# Designing an antibody Fv against bacilliredoxin BrxA

The surface of bacilliredoxin BrxA covered by this antibody Fv comprised a largely hydrophobic N-terminal helix, several loops, and charged patches farther along the chain. Every structure and outcome described here was computed rather than measured.

Target sequence: MSMAYEEYMRQLVVPMRRELTGAGFEELTTAEEVENFMEKAEGTTLVVVNSVCGCAAGLARPAATQAVLQNDKTPDNTVTVFAGQDKEATAKMREYFTGQEPSSPSMALLKGKEVVHFIPRHEIEGHDMEEIMKNLTAAFDAHC

Starting design: VH: QVQLQESGPGLVKPSQTLSLTCSFSGFSLDDEEIDLGWIRQPSGKGLEWLAYIYGPNYGSYNPSLKSRLTISKDTSKNQVSLKITSVTAADTAVYFCARIHLSPMDYWGQGTLVTVSS VL: DIQMTQSTSSLSASVGDRVTITCRASQRIDNSLAWYQQKPGKAVKLLIYYASALQSGVPSRFSGSGSGTDYTLTISSLQQEDFATYFCQQFGTSRYTFGQGTKLEIK

Structure prediction before any mutation:
């Protein structure tokens, strides 16, 4: 990979990162940032595993941001890691997804360090935004 | 080195099921960044995406053809199969498989011609 | 579904010419676009991804540009081996769609 390709990709993904950070998600880009966050985190956390794929652009990011905005019960924390872009952060975050295979995009609801709900790619792709939001908000209502 | 090769029956009768196989090497479908897709091209016409496979065995399908398509993989053989049921003359085409790496189709097979005729 | 339109189906040019091929999406795809080269009897070849990034091994005379809905492929000095059919493709959704293709022929 050339230096030009890496710089191009860095700029290309900025709007995808901002879609979540602009909605209040904390972006974790290094394994250390993930470790520090998880060591200090209390209560419930929604983790969005971001991706460049079209299903993330049209479904995962908007469903997550709208669910957090609109639901009465919401997680205490909202964070994101970017699969394929921030590989070390993503791998570190996935260590907390006990029993779940890697999936991007995906969403996890944690209580403390324990995953209490997980939405893999195949429960996002092929579904509409309303279905995905209902999946998320039911999890928020149950655990937050 | 990434390689993909399609194989198919050549000739299929109407109403039968068309079965295609993509044999690949130089990558793994266990990599979450990689999907494998099928595309077809009728003679003198454009390209039409059919399906791709991801994860353990999840398929994504072109909605206009979804009821007739089944994609599956055999990881031990490095093979992906596509089945198209109830074929007609409109299914006559060159069929390609392609590697999808983070969305673009970066490597394609040479294609295999399938003719649907009595 | 996102419809991809290549308004020119065939284009005649000579070796050494500068050639542009256009592609329009029916809605914004925000650079989620690839360009492919197809020659008879050969595997389709990826040239450009994310609208402007050059695939490894592709000659630098190929370039891509555009944004939003309007995209172009440019060949700056046409070579004999560049006579082929060129397709654009969007991947802004998981339902991939292709342009109709533009055949580049010897003038």
């Amino acid at each position: 990979m050339s230096m030009a390709y890496e710089e191009y990709m860095r700029q290309l993904v900025v709007p995808m990162r901002r879609e979540l950070t602009g909605a209040g998600f904390e972006e974790l880009t290094t394994a250390e940032e993930v470790e520090n966050f998880m060591e200090k985190a209390e209560g419930t956390t929604l983790v969005v595993v971001n991706s460049v794929c079209g299903c993330a652009a049209g479904l995962a990011r908007p469903a997550a941001t709208q669910a957090v905005l609109q639901n009465d019960k919401t997680p205490d924390n909202t964070v994101t890691v970017f699969a394929g872009q921030d590989k070390e952060a993503t791998a570190k975050m996935r260590e907390y997804f006990t029993g779940q295979e890697p999936s991007s995009p995906s969403m996890a609801l944690l209580k403390g360090k324990e995953v209490v709900h997980f939405i893999p790619r195949h429960e996002i792709e092929g579904h509409d935004m309303e279905e995905i939001m209902k999946n998320l908000t039911a999890a928020f209502d149950a655990h937050c | 080195q990434v390689q993909l090769q399609e194989s198919g029956p050549g000739l299929v009768k109407p109403s039968q099921t068309l079965s295609l196989t993509c044999s690949f090497s130089g990558f793994s479908l266990d990599d979450e960044e990689i999907d494998l897709g099928w595309i077809r091209q009728p003679s003198g016409k454009g390209l039409e995406w059919l399906a791709y496979i991801y994860g353990p065995n999840y398929g994504s399908y072109n909605p206009s053809l979804k009821s007739r398509l089944t994609i599956s993989k055999d990881t031990s053989k490095n093979q992906v199969s596509l089945k198209i049921t109830s074929v007609t003359a409109a299914d006559t085409a060159v069929y390609f498989c392609a590697r999808i790496h983070l969305s673009p189709m970066d490597y394609w097979g040479q294609g295999t011609l399938v003719t649907v005729s009595s | 579904d996102i419809q991809m339109t290549q308004s020119t189906s065939s284009l005649s040019a000579s070796v050494g010419d500068r050639v542009t091929i256009t592609c329009r999406a029916s809605q914004r795809i925000d650079n989620s676009l690839a360009w492919y080269q197809q020659k008879p009897g050969k595997a389709v070849k990826l040239l450009i991804y994310y609208a402007s990034a050059l695939q490894s091994g592709v000659p630098s005379r190929f370039s891509g540009s555009g944004s939003g809905t309007d995209y172009t492929l440019t060949i700056s000095s046409l070579q004999q081996e560049d006579f082929a059919t060129y397709f654009c493709q969007q991947f802004g959704t998981s339902r991939y769609t292709f342009g109709q293709g533009t055949k580049l022929e010897i003038k």

Numbering is sequential along each chain. Binder residues carry VH or VL, and unprefixed residues belong to the target.

At the start, VH Glu32 and VH Asp35 formed salt bridges with Arg94 and Arg121, respectively. CDR-H2 covered Arg121, His122 and Glu125, while VL tyrosines lay against the N-terminal helix. Each design was made from, and compared with, the best so far, called the incumbent.

## 1. VH E33Q and VH L102Q

Together, VH E33Q and VH L102Q improved predicted binding. In CDR-H3, VH Gln102 kept the leucine's contact with Val52 and added a hydrogen bond to Tyr5, which a hydrocarbon side chain cannot make. In CDR-H1, VH Gln33 settled against Gly84, which the glutamate had only grazed. VH Glu32 also gained a hydrogen bond to the Ser104 backbone. Both changes were carried forward.

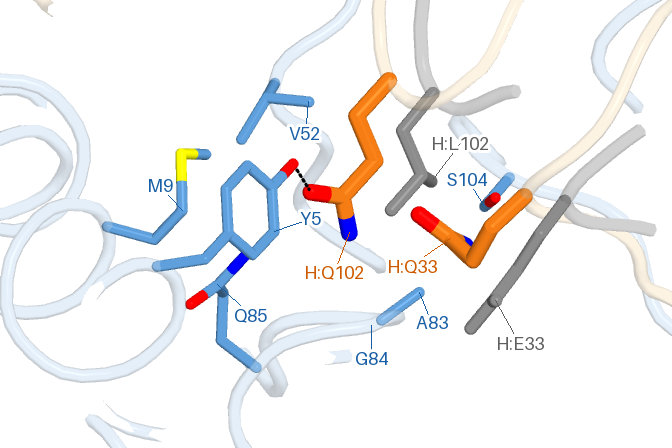
VH L102Q and VH E33Q, with old side chains gray, new ones orange, and target residues including Tyr5, Val52 and Gly84 blue. Throughout, dashed lines are the polar contacts of just the one model drawn; the text goes by what most predictions agree on, which may be fewer bonds.

## 2. VH Y54T and VH S60H

Against BrxA, VH Y54T with VH S60H was computed to be strongly unfavorable. The VH Tyr54 ring had rested on Arg121 and His122, whereas the smaller threonine scarcely reached the target. VH His60 touched Glu125 but lacked the serine's hydrogen bond to it. Either CDR-H2 loss could have mattered, and the incumbent stood.

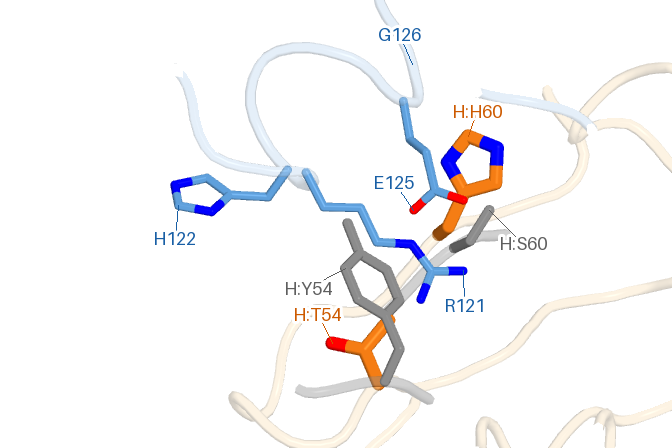
VH Y54T and VH S60H beside target Arg121, His122 and Glu125.

## 3. VH D35S, VH Y52F and VL S52Y

VH D35S, VH Y52F and VL S52Y gave a binder predicted to be far looser than the incumbent. The first two removed the carboxylate paired with Arg121 and a hydroxyl suited to bonding with Glu125. The third added bulk near Tyr8. No reliable pose emerged, so the new contacts were unknown, and nothing was kept.

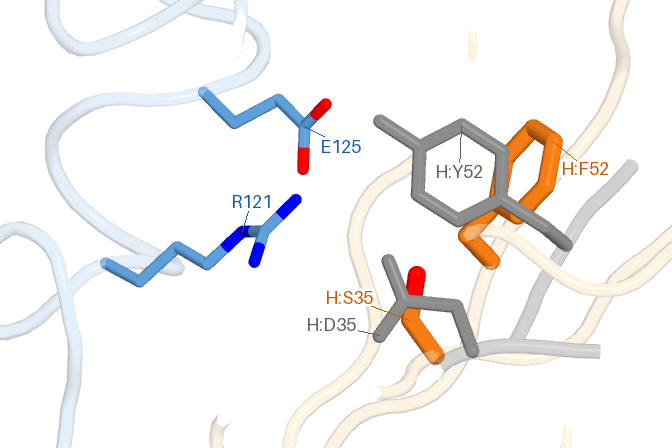
VH Y52F and VH D35S with target Arg121 and Glu125.

## 4. VH Y54T, VH Y58W and VL G92L

VH Y54T, VH Y58W and VL G92L made a much worse binder in the model and were discarded. VH Thr54 again gave up the ring's packing, and VH Ser60 lost its hydrogen bond to Glu125. VH Trp58 spanned His122 and Glu125, and VH Tyr52 gained a hydrogen bond to Arg121, apparently without compensating. VL Leu92, like the glycine, only brushed Gly54.

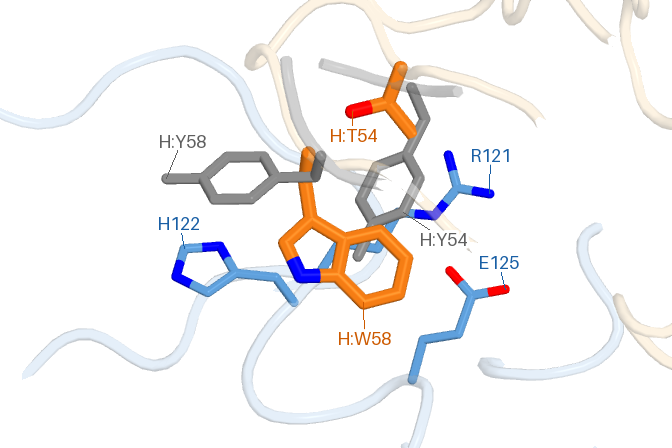
VH Y54T and VH Y58W near target Arg121, His122 and Glu125.

## 5. VH E32D, VH H101Y and VL G92A

The predicted effect of VH E32D, VH H101Y and VL G92A on binding was favorable. The shorter VH Asp32 retained the Arg94 salt bridge and a hydrogen bond to Ser104 while adding contact with Pro102. VH Tyr101 leaned on Tyr5, whereas the histidine had met Met1. VL Ala92 remained marginal to Gly54. All three entered the incumbent, with their separate contributions unresolved.

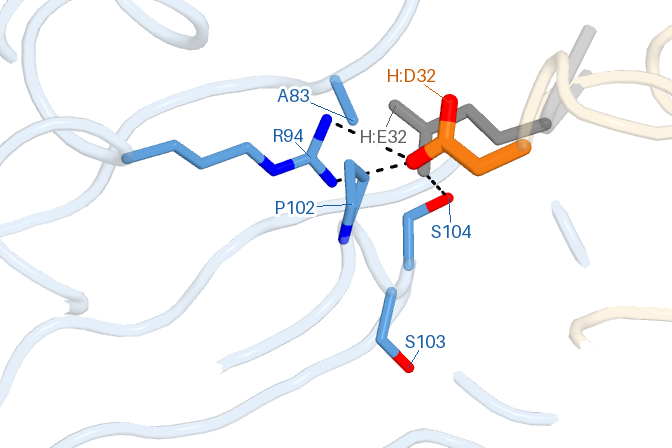
VH E32D among target Arg94, Pro102 and Ser104.

## 6. VH Q33E

The binder was changed by VH Q33E, and predicted binding weakened. Glutamate preserved the Gly84 contact and Ser104 hydrogen bond, and even reached Ala83, so the contacts did not explain the loss. Partly burying a charge beside VH Asp32 may have been costly. The glutamine stayed.

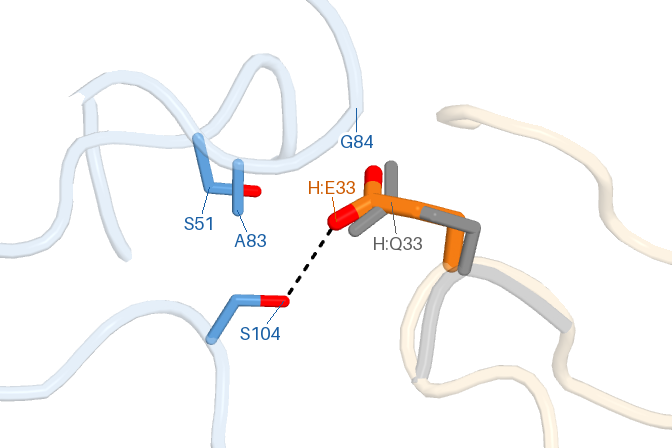
VH Q33E beside target Ala83, Gly84 and Ser104.

## 7. VH Q33E, VH D35E and VL Q55E

VH Q33E, VH D35E and VL Q55E were predicted to impair binding greatly. VH Glu33 behaved as in design 6, VH Glu35 still paired with Arg121, and VH Tyr52 gained a hydrogen bond to that arginine. VL position 55 had no lasting target contact with either residue. Added charge or the longer acid might account for the larger loss, but the contacts left it unexplained. None was retained.

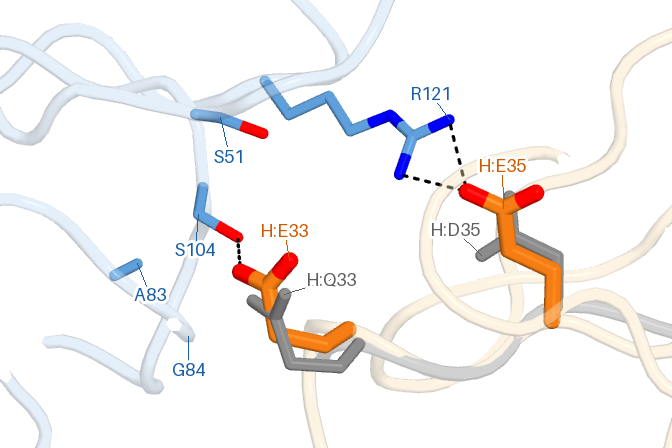
VH Q33E and VH D35E with target Gly84, Ser104 and Arg121.

## 8. VH S60K

For this target, VH S60K was modelled as unfavorable. Lysine lay against Glu125 without forming a salt bridge, and the serine's hydrogen bond disappeared, as did the packing of VL Ser94 against Glu125. A small, well-placed hydroxyl seemed more useful than an opposite charge, and serine remained.

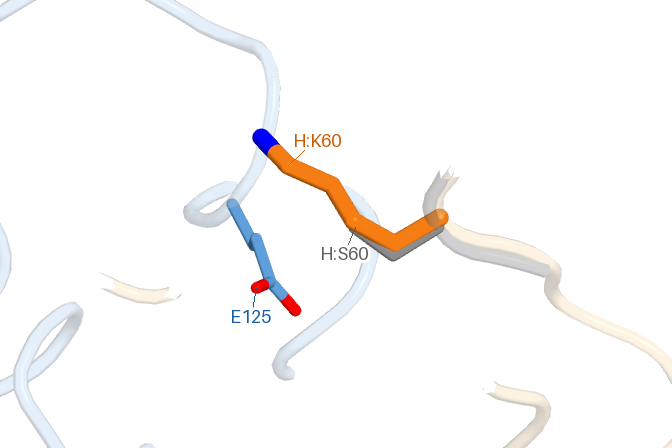
VH S60K next to target Glu125.

## 9. VH D32N and VH Y58Q

With VH D32N and VH Y58Q, the binder was expected to hold BrxA far more loosely than the incumbent. The changes removed the charge facing Arg94 and the tyrosine that had both covered and hydrogen-bonded to His122. The complex was too uncertain to show what the amides did instead, and both were dropped.

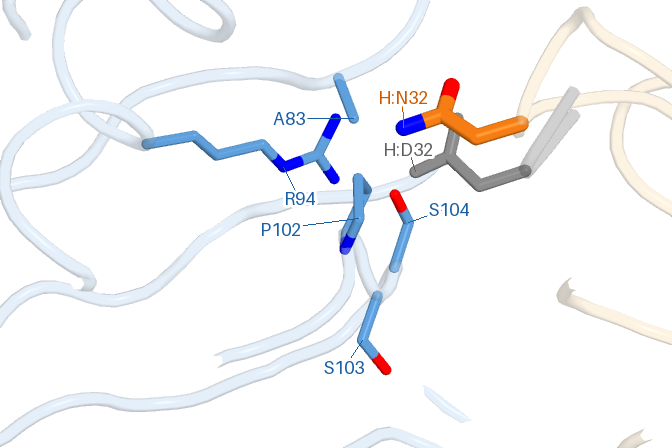
VH D32N with target Arg94, Pro102 and Ser104.

## 10. VL A53G

VL A53G yielded a better predicted binder. In CDR-L2, the alanine's packing against Tyr8 gave way to a hydrogen bond from the glycine backbone. Removing the methyl group perhaps allowed a closer approach to the helix. Although VL Ser94 lost its hydrogen bond to Glu125, this design became the incumbent.

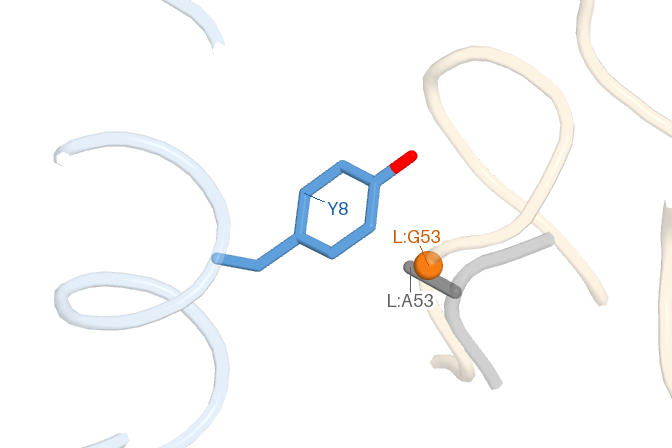
VL A53G beside target Tyr8.

## 11. VH Y101F

The computed effect of VH Y101F on binding was roughly neutral. Both rings lay against Met1 and Tyr5, suggesting that the aromatic surface did the work and the hydroxyl added little. The incumbent kept its tyrosine.

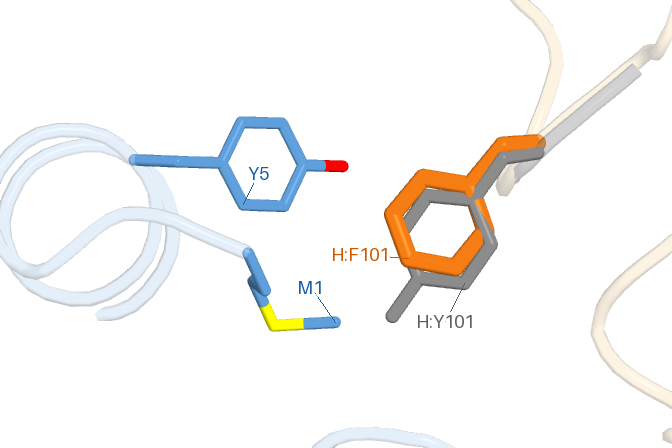
VH Y101F near target Met1 and Tyr5.

## 12. VH Y54S, VL Y49F and VL F91T

After VH Y54S, VL Y49F and VL F91T, predicted binding fell sharply, and the incumbent stood. VH Tyr54 had covered Arg121, His122 and Glu125, but serine only skimmed Arg121. VL Phe49 preserved contact with Tyr5 and Tyr8, and VL position 91 stayed peripheral. Losing the VH ring was the most visible explanation, though that change was never tested alone.

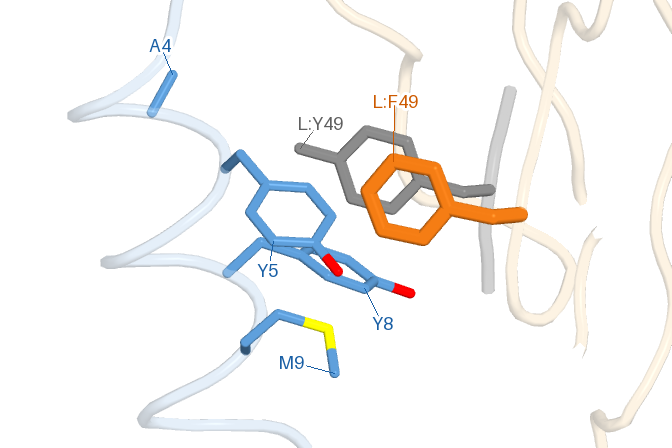
VL Y49F with target Tyr5 and Tyr8.

## 13. VH Y101M and VL Y50E

VH Y101M and VL Y50E severely impaired modelled binding and were not kept. VH Met101 held on to Met1 but lost Tyr5. VL Glu50 retained the backbone hydrogen bond to Tyr8 and contact with Tyr8, Met9 and Leu12, but a carboxylate probably suited that hydrophobic patch poorly. Elsewhere, VH Asp32 rearranged its bonding to Ser104, and VH Gln33 reached Ala83.

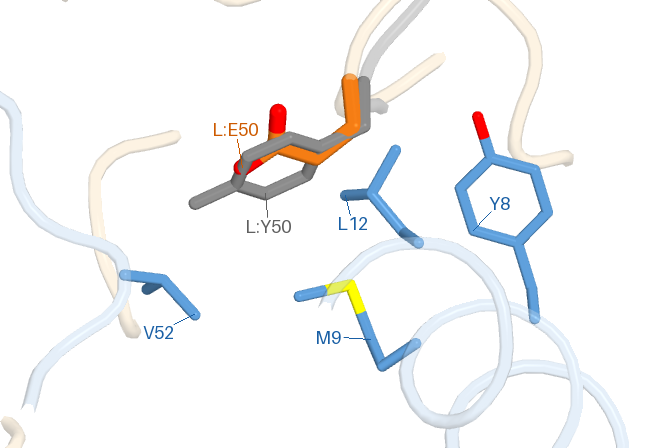
VL Y50E beside target Tyr8, Met9 and Leu12.

## 14. VH D32H

VH D32H was predicted to be unfavorable for binding BrxA. Histidine still touched Pro102 but lost the Arg94 salt bridge and the hydrogen bonds to Ser104. This single change supported the value of an acid here, and aspartate stayed.

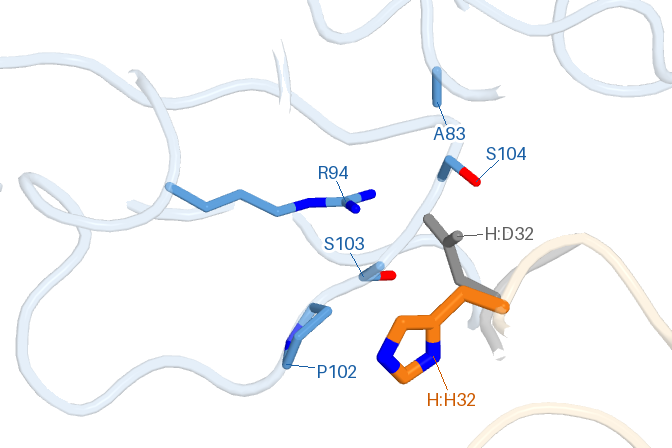
VH D32H among target Arg94, Pro102 and Ser104.

## 15. VH Q102E

VH Q102E produced a binder computed to be about as tight as the incumbent. Glutamate kept the Tyr5 hydrogen bond and Val52 contact but lost the bond to the Gly84 backbone. A new bond from VH Asp32 to the Ser104 backbone may have offset this. Glutamine was retained.

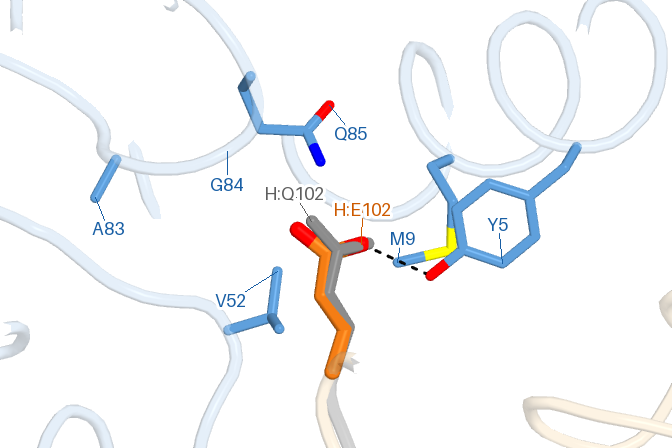
VH Q102E near target Tyr5, Val52 and Gly84.

## 16. VH D32N, VH Y54F and VL S94I

VH D32N, VH Y54F and VL S94I made a far worse predicted binder and were set aside. VH Asn32 kept only the Pro102 contact, losing Arg94 and Ser104. VH Phe54 preserved the tyrosine's packing, and VL Ile94 touched Cys55 as well as Glu125. The missing acid was a likely contributor, as in design 14, but the other changes could have deepened the loss.

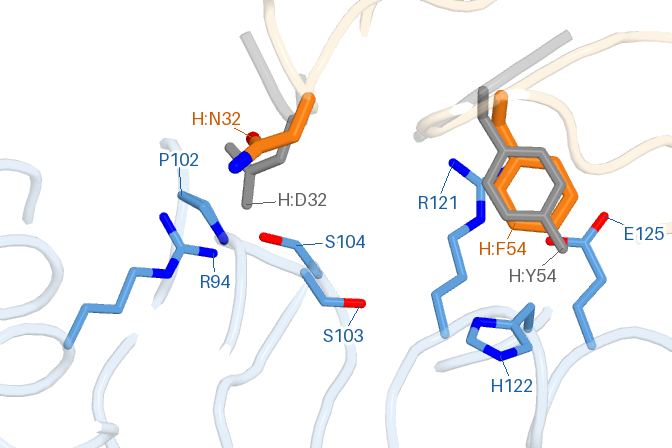
VH D32N and VH Y54F with target Arg94, Ser104, Arg121, His122 and Glu125.

## What the predictions favored

Design 10 was the best overall, with far better predicted binding than the start. It carried VH E32D, E33Q, H101Y and L102Q, together with VL A53G and G92A.

Final design: VH: QVQLQESGPGLVKPSQTLSLTCSFSGFSLDDDQIDLGWIRQPSGKGLEWLAYIYGPNYGSYNPSLKSRLTISKDTSKNQVSLKITSVTAADTAVYFCARIYQSPMDYWGQGTLVTVSS VL: DIQMTQSTSSLSASVGDRVTITCRASQRIDNSLAWYQQKPGKAVKLLIYYASGLQSGVPSRFSGSGSGTDYTLTISSLQQEDFATYFCQQFATSRYTFGQGTKLEIK

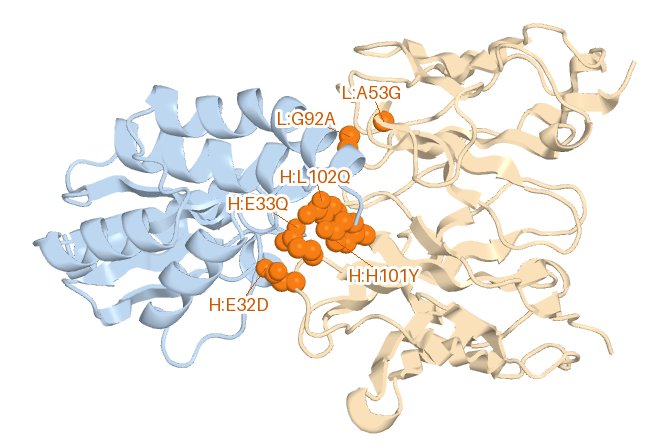
The final complex, with the target pale blue, the binder pale orange, and side chains that differ from the start as orange spheres.

At the charged patches, the predictions favored short acids, with VH Asp32 facing Arg94 and Ser104, and VH Asp35 facing Arg121. The best design also held rings at VH 54 and VH 58 over His122, and hydroxyls at VH 52 and VH 60 near Glu125. Evidence for VH 35, 52, 54 and 58 came only from combined changes.

Along the N-terminal helix and nearby loops, they favored an aromatic residue at VH 101, glutamine or glutamate at VH 102 to bond with Tyr5, neutral glutamine at VH 33, and glycine at VL 53 beside Tyr8. VL Tyr49 and VL Tyr50 covered the helix's hydrophobic face.

The predictions argued against removing the acid at VH 32, restoring one at VH 33, or placing lysine at VH 60. Less directly, they also disfavored shrinking VH 54 or setting a charge against the helix at VL 50.